A binder at this site has to satisfy several kinds of chemistry at once. The target, a PadR family transcriptional regulator from Erysipelotrichaceae, presents a helical surface where greasy side chains lie among charged ones, beside an N-terminal loop rich in arginine and lysine. The binder, a nanobody, must cover the greasy part without burying charges that have no partner. Every structure here is predicted, and every verdict on binding is computed from those structures rather than measured.

Target sequence: MRKRTDFFRIEMLALKLLQAGDQYGYEISQEIAKRTENFFRIREGILYPVLYRLEDNGYISSEKKNTSVRQVKVYYHLEDKGREYLESLYDYYRKSVDCIDRFMEIDRKKGA

Starting nanobody: EVQLVESGGGLVQAGGSLRLSCVASGITDETLFMAWYRQPPGNERDWVATIHDGRGYYADSVKGRFTVSRDNAKNTLYLQMNSLEPEDTATYYCWDVDEDIWGQGTLVTVSS

Backbone model:
């Protein structure tokens, strides 16, 4: 199996965090790492391309805000299209997991 | 075994230009997801640019001045750096995202 970064999983996690409120990219990265106990540690070089593509598709929007005298940060906001996309991503993920789990149980059913 | 070797660093005056190269060896087929990071003296490693599927993404601090590109025939990642500023002084690293492999770095010093 080829090793490829799973953009759909990263998209789902980022969109889920934005569902709770607007955040800047560093907060998204840190919260993903915290909530997954560092299973997903997503560097800026991956996260920002994902965020740019979500914005290009109209799933999120961005705004520059001054957070201190010398800092401007880009905050992201989840749009209605993005909420629908998040639901579809999670629904597909759940169905995939259910199908795979049933497939992995085949031999255990015969063990009776 | 995969190795990344950066080159093209050196001393340059402010306002000047420099092109960095990152040559991948031991790679069999695809290095389509790569990034440049930099580490200024005494600071943490910062994201500079990413290339994914032929599209470049850039940190705000370098947009309009830096261009990331790839020559697939030579298996080489480039970073064209224009309008260099003293704040661009750093060791520059390339990163193969899918293999999670870093080069050894090349030093860029921008004098005022």
């Amino acid at each position: 199996m080829r090793k490829r970064t799973d953009f759909f999983r990263i998209e789902m996690l980022a969109l889920k965090l934005l569902q709770a409120g607007d955040q800047y990219g560093y907060e998204i990265s840190q919260e993903i790492a915290k909530r997954t106990e560092n299973f997903f540690r997503i560097r800026e070089g991956i996260l920002y391309p994902v965020l740019y593509r979500l914005e290009d598709n109209g799933y999120i929007s961005s705004e520059k805000k001054n957070t201190s005298v010398r800092q401007v940060k880009v905050y992201y906001h989840l749009e209605d299209k993005g909420r629908e996309y998040l639901e579809s991503l999670y629904d597909y993920y759940r169905k995939s997991v259910d199908c795979i789990d049933r497939f992995m149980e085949i031999d255990r059913k015969k063990g009776a | 075994e995969v190795q990344l070797v950066e080159s093209g660093g050196g001393l340059v005056q402010a306002g000047g230009s420099l092109r960095l190269s990152c040559v991948a060896s031991g790679i069999t087929d695809e290095t389509l997801f790569m990034a440049w990071y930099r580490q200024p003296p005494g600071n943490e490693r910062d994201w500079v640019a990413t290339i994914h599927d032929g599209r470049g993404y850039y940190a705000d601090s370098v947009k309009g001045r830096f261009t990331v590109s790839r020559d697939n025939a030579k298996n080489t990642l480039y970073l064209q750096m224009n309008s260099l500023e003293p704040e661009d002084t750093a060791t520059y690293y390339c990163w193969d995202v899918d293999e999670d492999i870093w080069g050894q770095g090349t030093l860029v010093t921008v004098s005022s």

Numbering runs sequentially along each chain and follows no antibody scheme. All swaps are in the nanobody, and each candidate is built from and compared with the current lead, initially the starting design.

## Candidate 1: F33Y, T50G

Phe33 in CDR1 rests against target Thr5, Phe7 and Ile46, while Thr50 in CDR2 touches target Pro49 and hydrogen-bonds to the backbone of target Gly45. The calculation strongly disfavors the pair, and no reliable complex emerges. Either a hydroxyl added in greasy surroundings or the loss of the threonine side chain could be responsible.

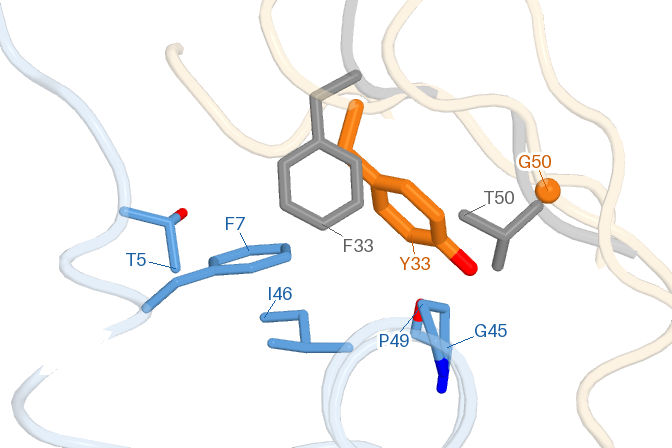
F33Y and T50G overlaid on the lead's pose near target Phe7, Gly45, Ile46 and Pro49, with old side chains gray, new ones orange and target residues blue. These views use one predicted model apiece and draw its polar contacts as dashes; the text counts only contacts that most of the models share.

## Candidate 2: H52K, R55K, Y58F

In CDR2, His52 touches target Phe7 and hydrogen-bonds to target Arg53, Arg55 pairs with target Asp56, and Tyr58 grazes target Tyr52. This set is heavily disfavored, leaving the binding mode uncertain. Lys52 may bring a positive charge too near the target's arginine, though the swaps cannot be separated.

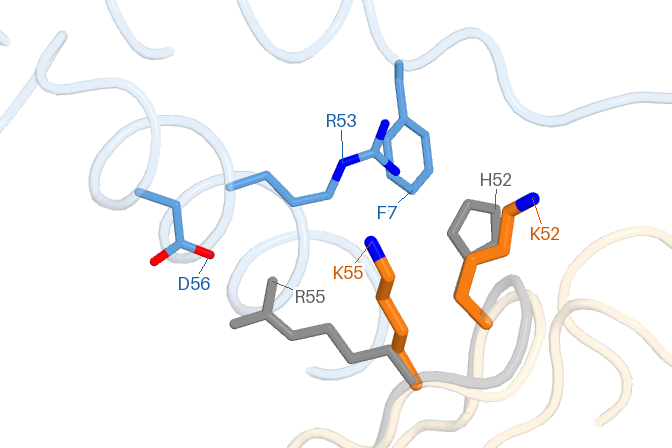
H52K and R55K overlaid on the lead's pose beside target Phe7, Arg53 and Asp56.

## Candidate 3: Y57R

Tyr57 in CDR2 lies against target Pro49 and Tyr52. This swap alone is strongly disfavored and yields no trustworthy pose. A flat ring probably suits these target rings better than a flexible, charged chain, particularly with target Arg53 nearby.

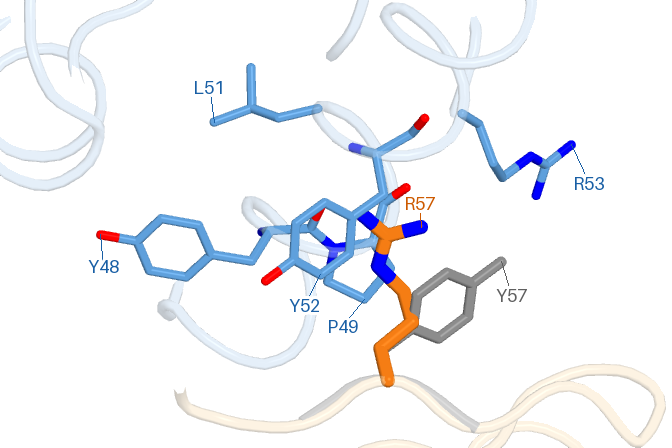
Y57R overlaid on the lead's pose near target Tyr48, Pro49, Tyr52 and Arg53.

## Candidate 4: E30D, R55Y, Y57S

Glu30 in CDR1 only brushes target Arg2, Arg55 holds the salt bridge to target Asp56, and Tyr57 covers target Pro49 and Tyr52. The calculation comes down hard against the combination and cannot place it with confidence. Giving up both a charge pair and an aromatic surface is a plausible cause.

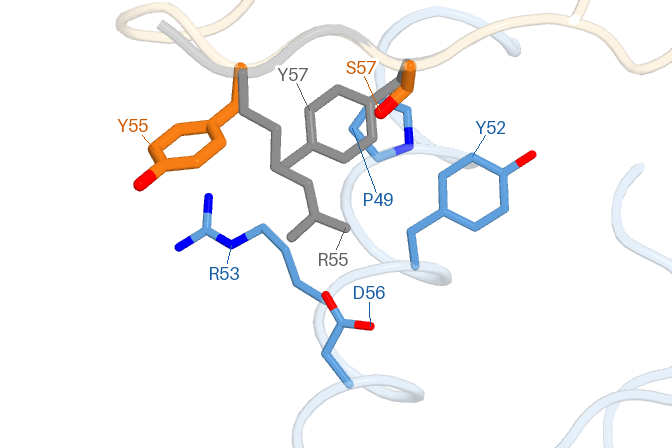
Y57S and R55Y overlaid on the lead's pose near target Pro49, Tyr52 and Asp56.

## Candidate 5: F33Y, Y57V

Both swaps alter rings, Phe33 by target Phe7 and Ile46, and Tyr57 by target Pro49 and Tyr52. The candidate is sharply disfavored, with no dependable pose. Valine is hydrophobic but may be too short to replace tyrosine, and the part played by F33Y remains unresolved.

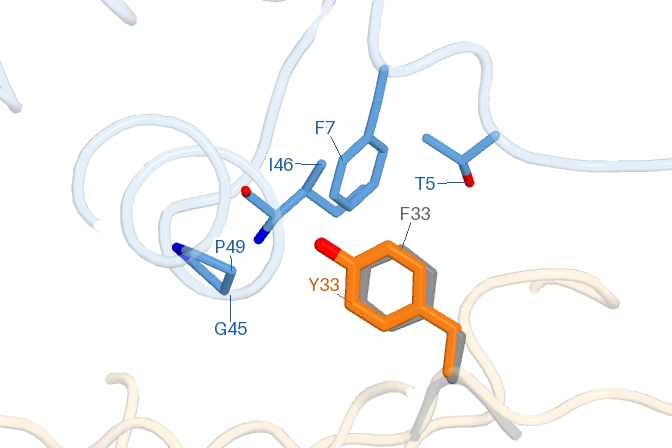
F33Y overlaid on the lead's pose near target Thr5, Phe7 and Ile46.

## Candidate 6: T50H, Y58R

Thr50 sits against the target helix at Gly45 and Pro49, whereas Tyr58 scarcely reaches target Tyr52. The pair is strongly disfavored, and its docking is uncertain. Glycine lets a partner come very close to the backbone, so a histidine ring may not fit here.

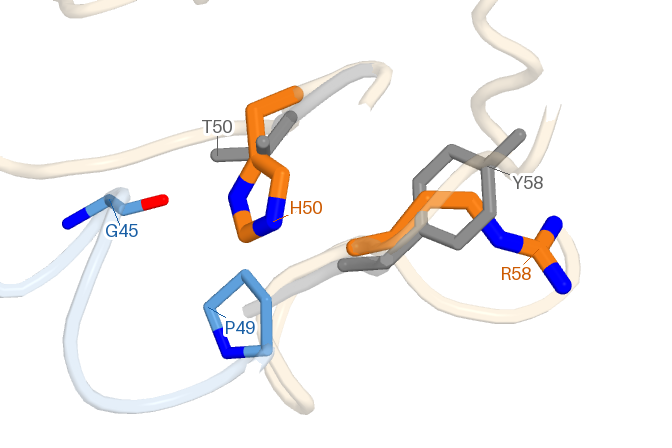
T50H and Y58R overlaid on the lead's pose with target Gly45 and Pro49.

## Candidate 7: T50L, V97L, D100Y

Thr50 bonds to the backbone of target Gly45, and in CDR3, Val97 touches target Ile46 while Asp100 skims target Arg43. These swaps are disfavored by a wide margin, with no credible complex. All add bulk, which suggests crowding, and leucine also lacks the hydroxyl of Thr50.

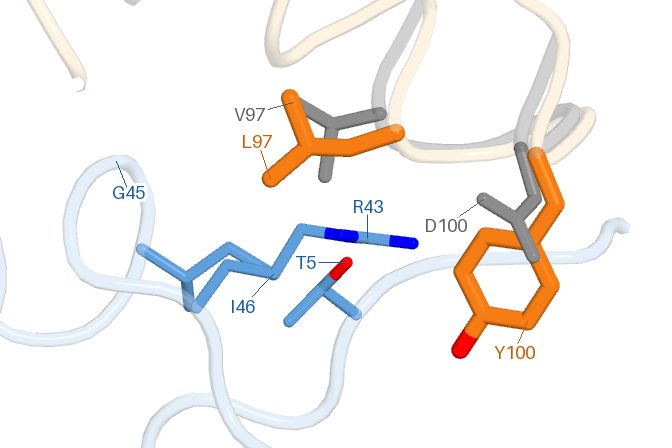
D100Y and V97L overlaid on the lead's pose near target Arg43, Gly45 and Ile46.

## Candidate 8: V97A

This swap trims Val97 where it meets target Ile46. The calculation favors it, and it becomes the current lead. Ala97 still touches that isoleucine, binder Thr50 and Trp95 now pack against target Gly45, and binder Asp100 forms a salt bridge with target Arg43. The smaller side chain seems to let its neighbors settle closer.

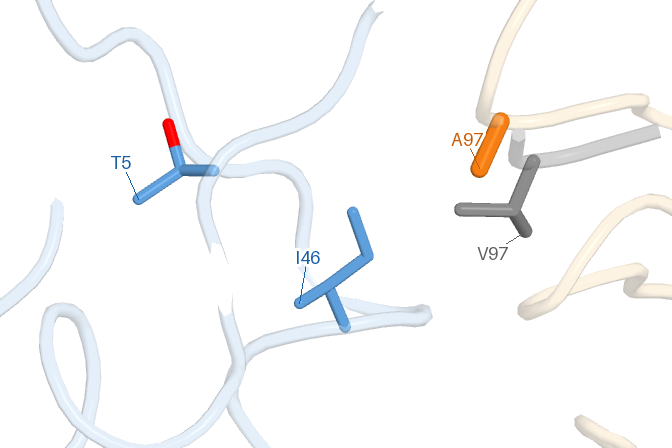
V97A beside target Thr5 and Ile46.

## Candidate 9: L32D, F33M, T50S

Leu32 in CDR1 leans on target Arg4, Phe33 on target Phe7 and Ile46, and Thr50 on target Gly45 and Pro49. The calculation is indifferent, so the lead stands. Asp32 pairs with target Arg4, and Met33 additionally reaches target Pro49. Ser50 keeps the backbone hydrogen bond but loses the packing, so gains and losses may cancel.

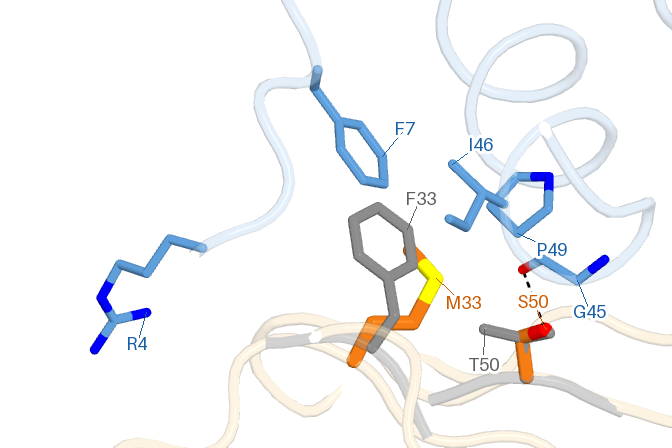
F33M and T50S among target Phe7, Gly45, Ile46 and Pro49.

## Candidate 10: D29Y, Y57D, D100Y

Asp29 in CDR1 grazes target Arg2, Tyr57 now spans target Pro49, Tyr52 and Arg53, and Asp100 pairs with target Arg43. The result is heavily disfavored and has no reliable pose. Losing both the ring at 57 and the CDR3 salt bridge could explain it.

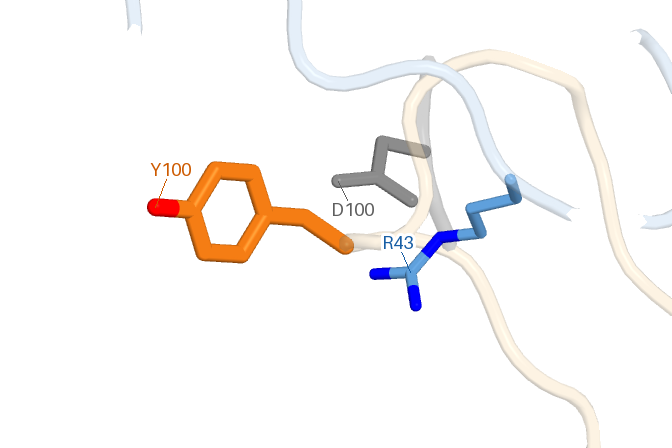
D100Y overlaid on the lead's pose beside target Arg43.

## Candidate 11: F33A, D53E

Phe33 contacts target Phe7 and Ile46, and Asp53 in CDR2 lies just within reach of target Arg53. This pair is favored and is carried forward as the current lead. Ala33 retains only the Phe7 contact, and Glu53 remains marginal. Elsewhere, binder Thr31 gains a hydrogen bond to target Arg4, and binder Arg55 no longer sits close to the like charge of target Arg53. A small resettling of the loops may be the benefit, but neither swap can take sole credit.

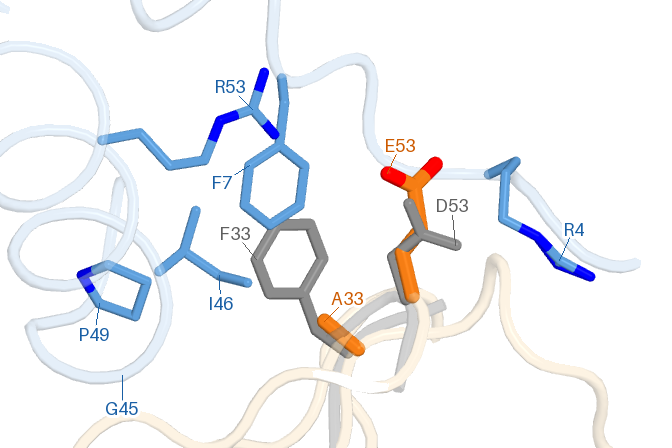
F33A and D53E with target Arg4, Phe7, Ile46 and Arg53.

## Candidate 12: T31G, H52Y, E99N

Thr31 in CDR1 hydrogen-bonds to target Arg4, His52 touches target Phe7, and Glu99 in CDR3 brushes target Met1, Arg2 and Lys3. The candidate is neither favored nor disfavored, and the lead is kept. Binder Tyr52 packs against target Thr5 and Phe7 and bonds to the Phe7 backbone. Gly31 and Asn99 make no lasting contact, perhaps offsetting that gain.

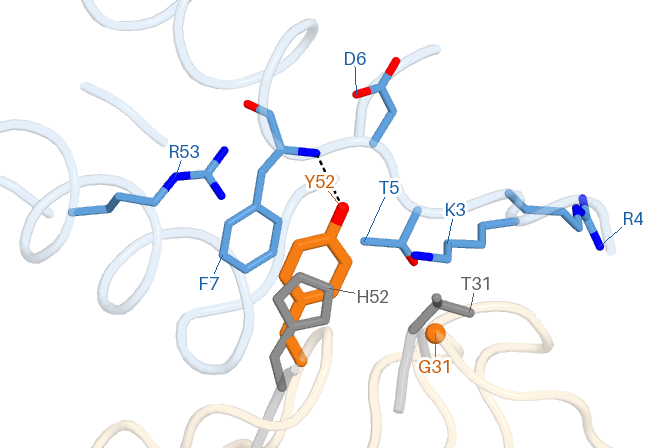
H52Y and T31G near target Arg4, Thr5, Phe7 and Arg53.

## Candidate 13: I27R, L32A, Y58R

In CDR1, Ile27 skims target Arg2 and Leu32 skims target Arg2 and Arg4, while Tyr58 bonds through its backbone to target Tyr52. The calculation disfavors this set. Arg58 preserves the backbone bond, but Arg27 and Ala32 have no stable partner, and binder Asp29, Thr31 and Asp98 lose contacts with target Arg4. Added positive charge may repel the target's basic loop.

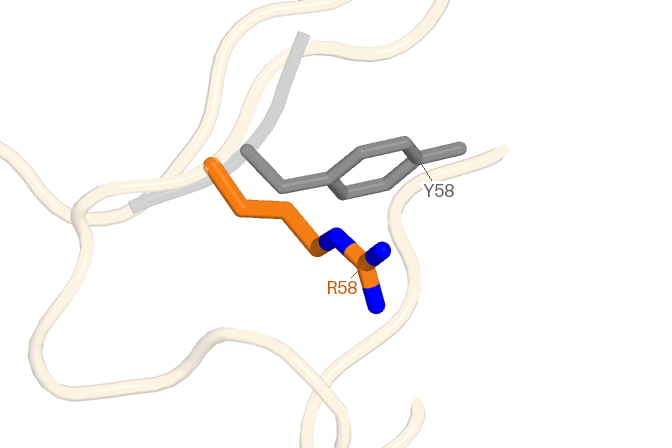
Y58R, with no target residue near enough to be drawn.

## Candidate 14: H52Y

Here His52, resting on target Phe7, is swapped by itself. The calculation shows no real preference, and the lead is unchanged. The tyrosine keeps the packing and bonds to the backbone of target Phe7, but binder Thr31 loses its bond to target Arg4. This looks like an even trade.

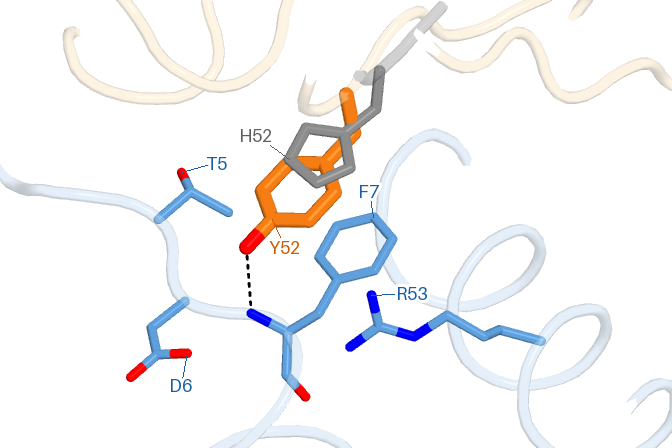
H52Y near target Thr5, Asp6, Phe7 and Arg53.

## Candidate 15: Y57D, D100T

Tyr57 covers target Pro49, Tyr52 and Arg53, and Asp100 pairs with target Arg43. The swaps are strongly disfavored, with no convincing pose. Threonine cannot maintain the salt bridge, and aspartate is probably a poor cover for the target's rings, even with an arginine close by.

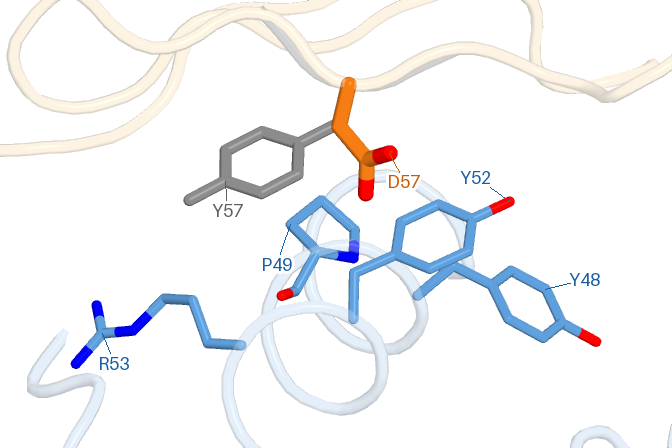
Y57D overlaid on the lead's pose near target Pro49, Tyr52 and Arg53.

## Candidate 16: L32P, Y57N

Leu32 lightly contacts target Arg2 and Arg4, and Tyr57 lies over target Pro49, Tyr52 and Arg53. The calculation weighs heavily against the pair and leaves its placement uncertain. Asparagine offers little packing surface, and proline may distort CDR1.

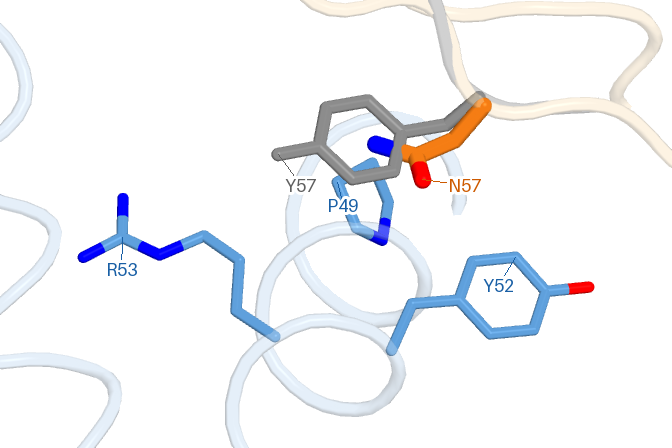
Y57N overlaid on the lead's pose beside target Pro49, Tyr52 and Arg53.

## Candidate 17: D29I, A33M

Asp29 now forms a salt bridge with target Arg4, and Ala33 touches target Phe7. This candidate is disfavored. Ile29 finds no lasting partner, and although Met33 reaches target Thr5, Phe7, Ile46 and Pro49, binder Trp95 comes away from target Gly45. The cost may lie in a charge pair lost without replacement, or in bulk that holds the surfaces apart.

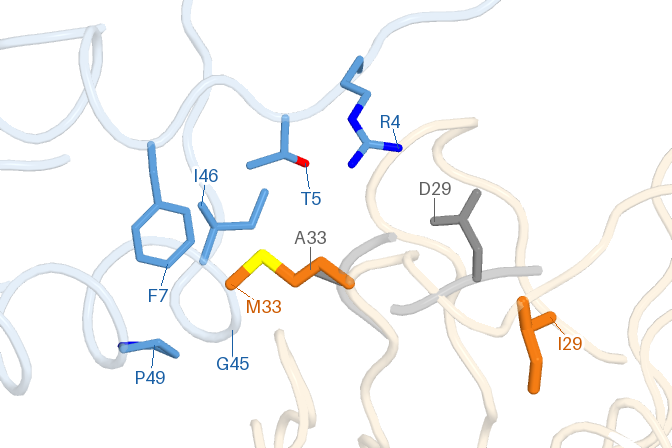
A33M and D29I with target Arg4, Phe7, Gly45, Ile46 and Pro49.

## Candidate 18: L32W, Y57F, W95Q

Leu32 grazes target Arg2 and Arg4, Tyr57 covers target Pro49, Tyr52 and Arg53, and Trp95 in CDR3 spans target Arg43, Gly45 and Ile46. The set is strongly disfavored. Trp32 rests on target Arg2 and Phe57 keeps the tyrosine's partners, but Gln95 hardly reaches even target Arg43. Binder Tyr37 also stops packing against target Gly45, and binder Asp29 loses its salt bridge. Removing the broad ring at 95 is the likeliest cause, though it is not tested alone.

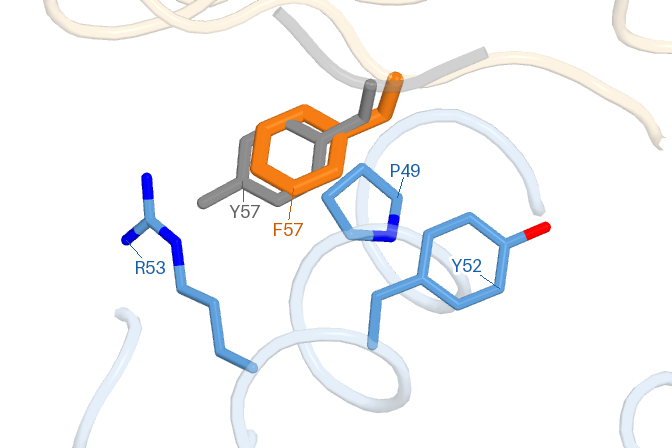
Y57F against target Pro49, Tyr52 and Arg53.

## Candidate 19: D29I, L32D, H52Y

Asp29 pairs with target Arg4, Leu32 brushes target Arg2 and Arg4, and His52 touches target Phe7. The calculation favors the combination, making it the current lead. Ile29 has no steady partner, but Asp32 forms a salt bridge with target Arg2. Binder Tyr52 packs against target Thr5 and Phe7 and bonds to the Phe7 backbone, while binder Asp98 gains a backbone-to-backbone bond with target Lys3. Since H52Y alone is neutral, the benefit may come from relocating the acid as the tyrosine engages the adjoining stretch.

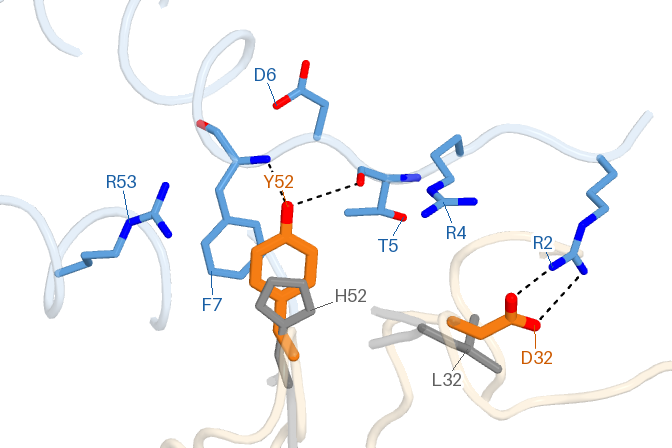
H52Y and L32D near target Arg2, Arg4, Thr5 and Phe7.

## The resulting design

Candidate 19 is the best overall, carrying D29I, L32D, F33A, H52Y, D53E and V97A. Its interface is confidently predicted, and the calculation favors it greatly over the start.

Final nanobody: EVQLVESGGGLVQAGGSLRLSCVASGITIETDAMAWYRQPPGNERDWVATIYEGRGYYADSVKGRFTVSRDNAKNTLYLQMNSLEPEDTATYYCWDADEDIWGQGTLVTVSS

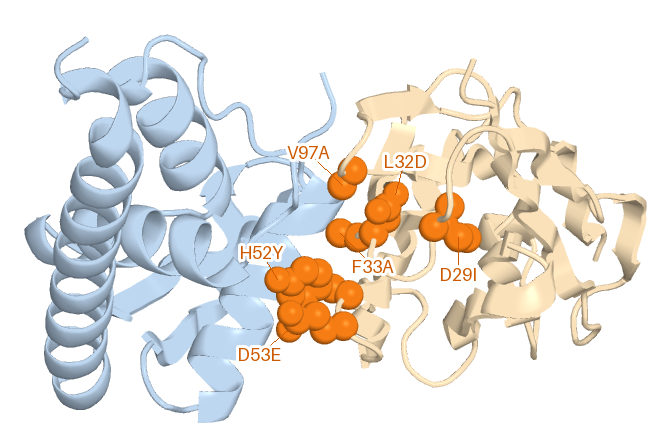
The whole final complex, with the target pale blue, the binder pale orange and side chains that differ from the start as orange spheres.

## What this target wants

The predictions favor aromatic cover over the target's helical patch. Binder Trp47, Tyr37 and Trp95 gather around target Gly45, and binder Tyr57 lies on target Pro49 and Phe7. Every non-aromatic replacement at 57 comes with a large setback, although only arginine is tested alone. At binder position 52, both histidine and tyrosine suit target Phe7.

Between these rings, the predictions favor small side chains: alanine at binder position 97, alanine at 33 when accompanied by Glu53, and a compact hydroxyl side chain at 50 to bond with the backbone of target Gly45.

Around the edge, they favor complementary charges. Binder Asp32 and Glu99 meet target Arg2, Asp100 meets target Arg43, Asp60 meets target Lys64, and Arg55 meets target Asp56, while binder Asp98 hydrogen-bonds along the target's N-terminal loop. Judging mostly from combined swaps, the changes to avoid are stripping the rings at 57 or 95, adding bulk at 50, placing positive charge near the basic loop, and removing a salt bridge without supplying another.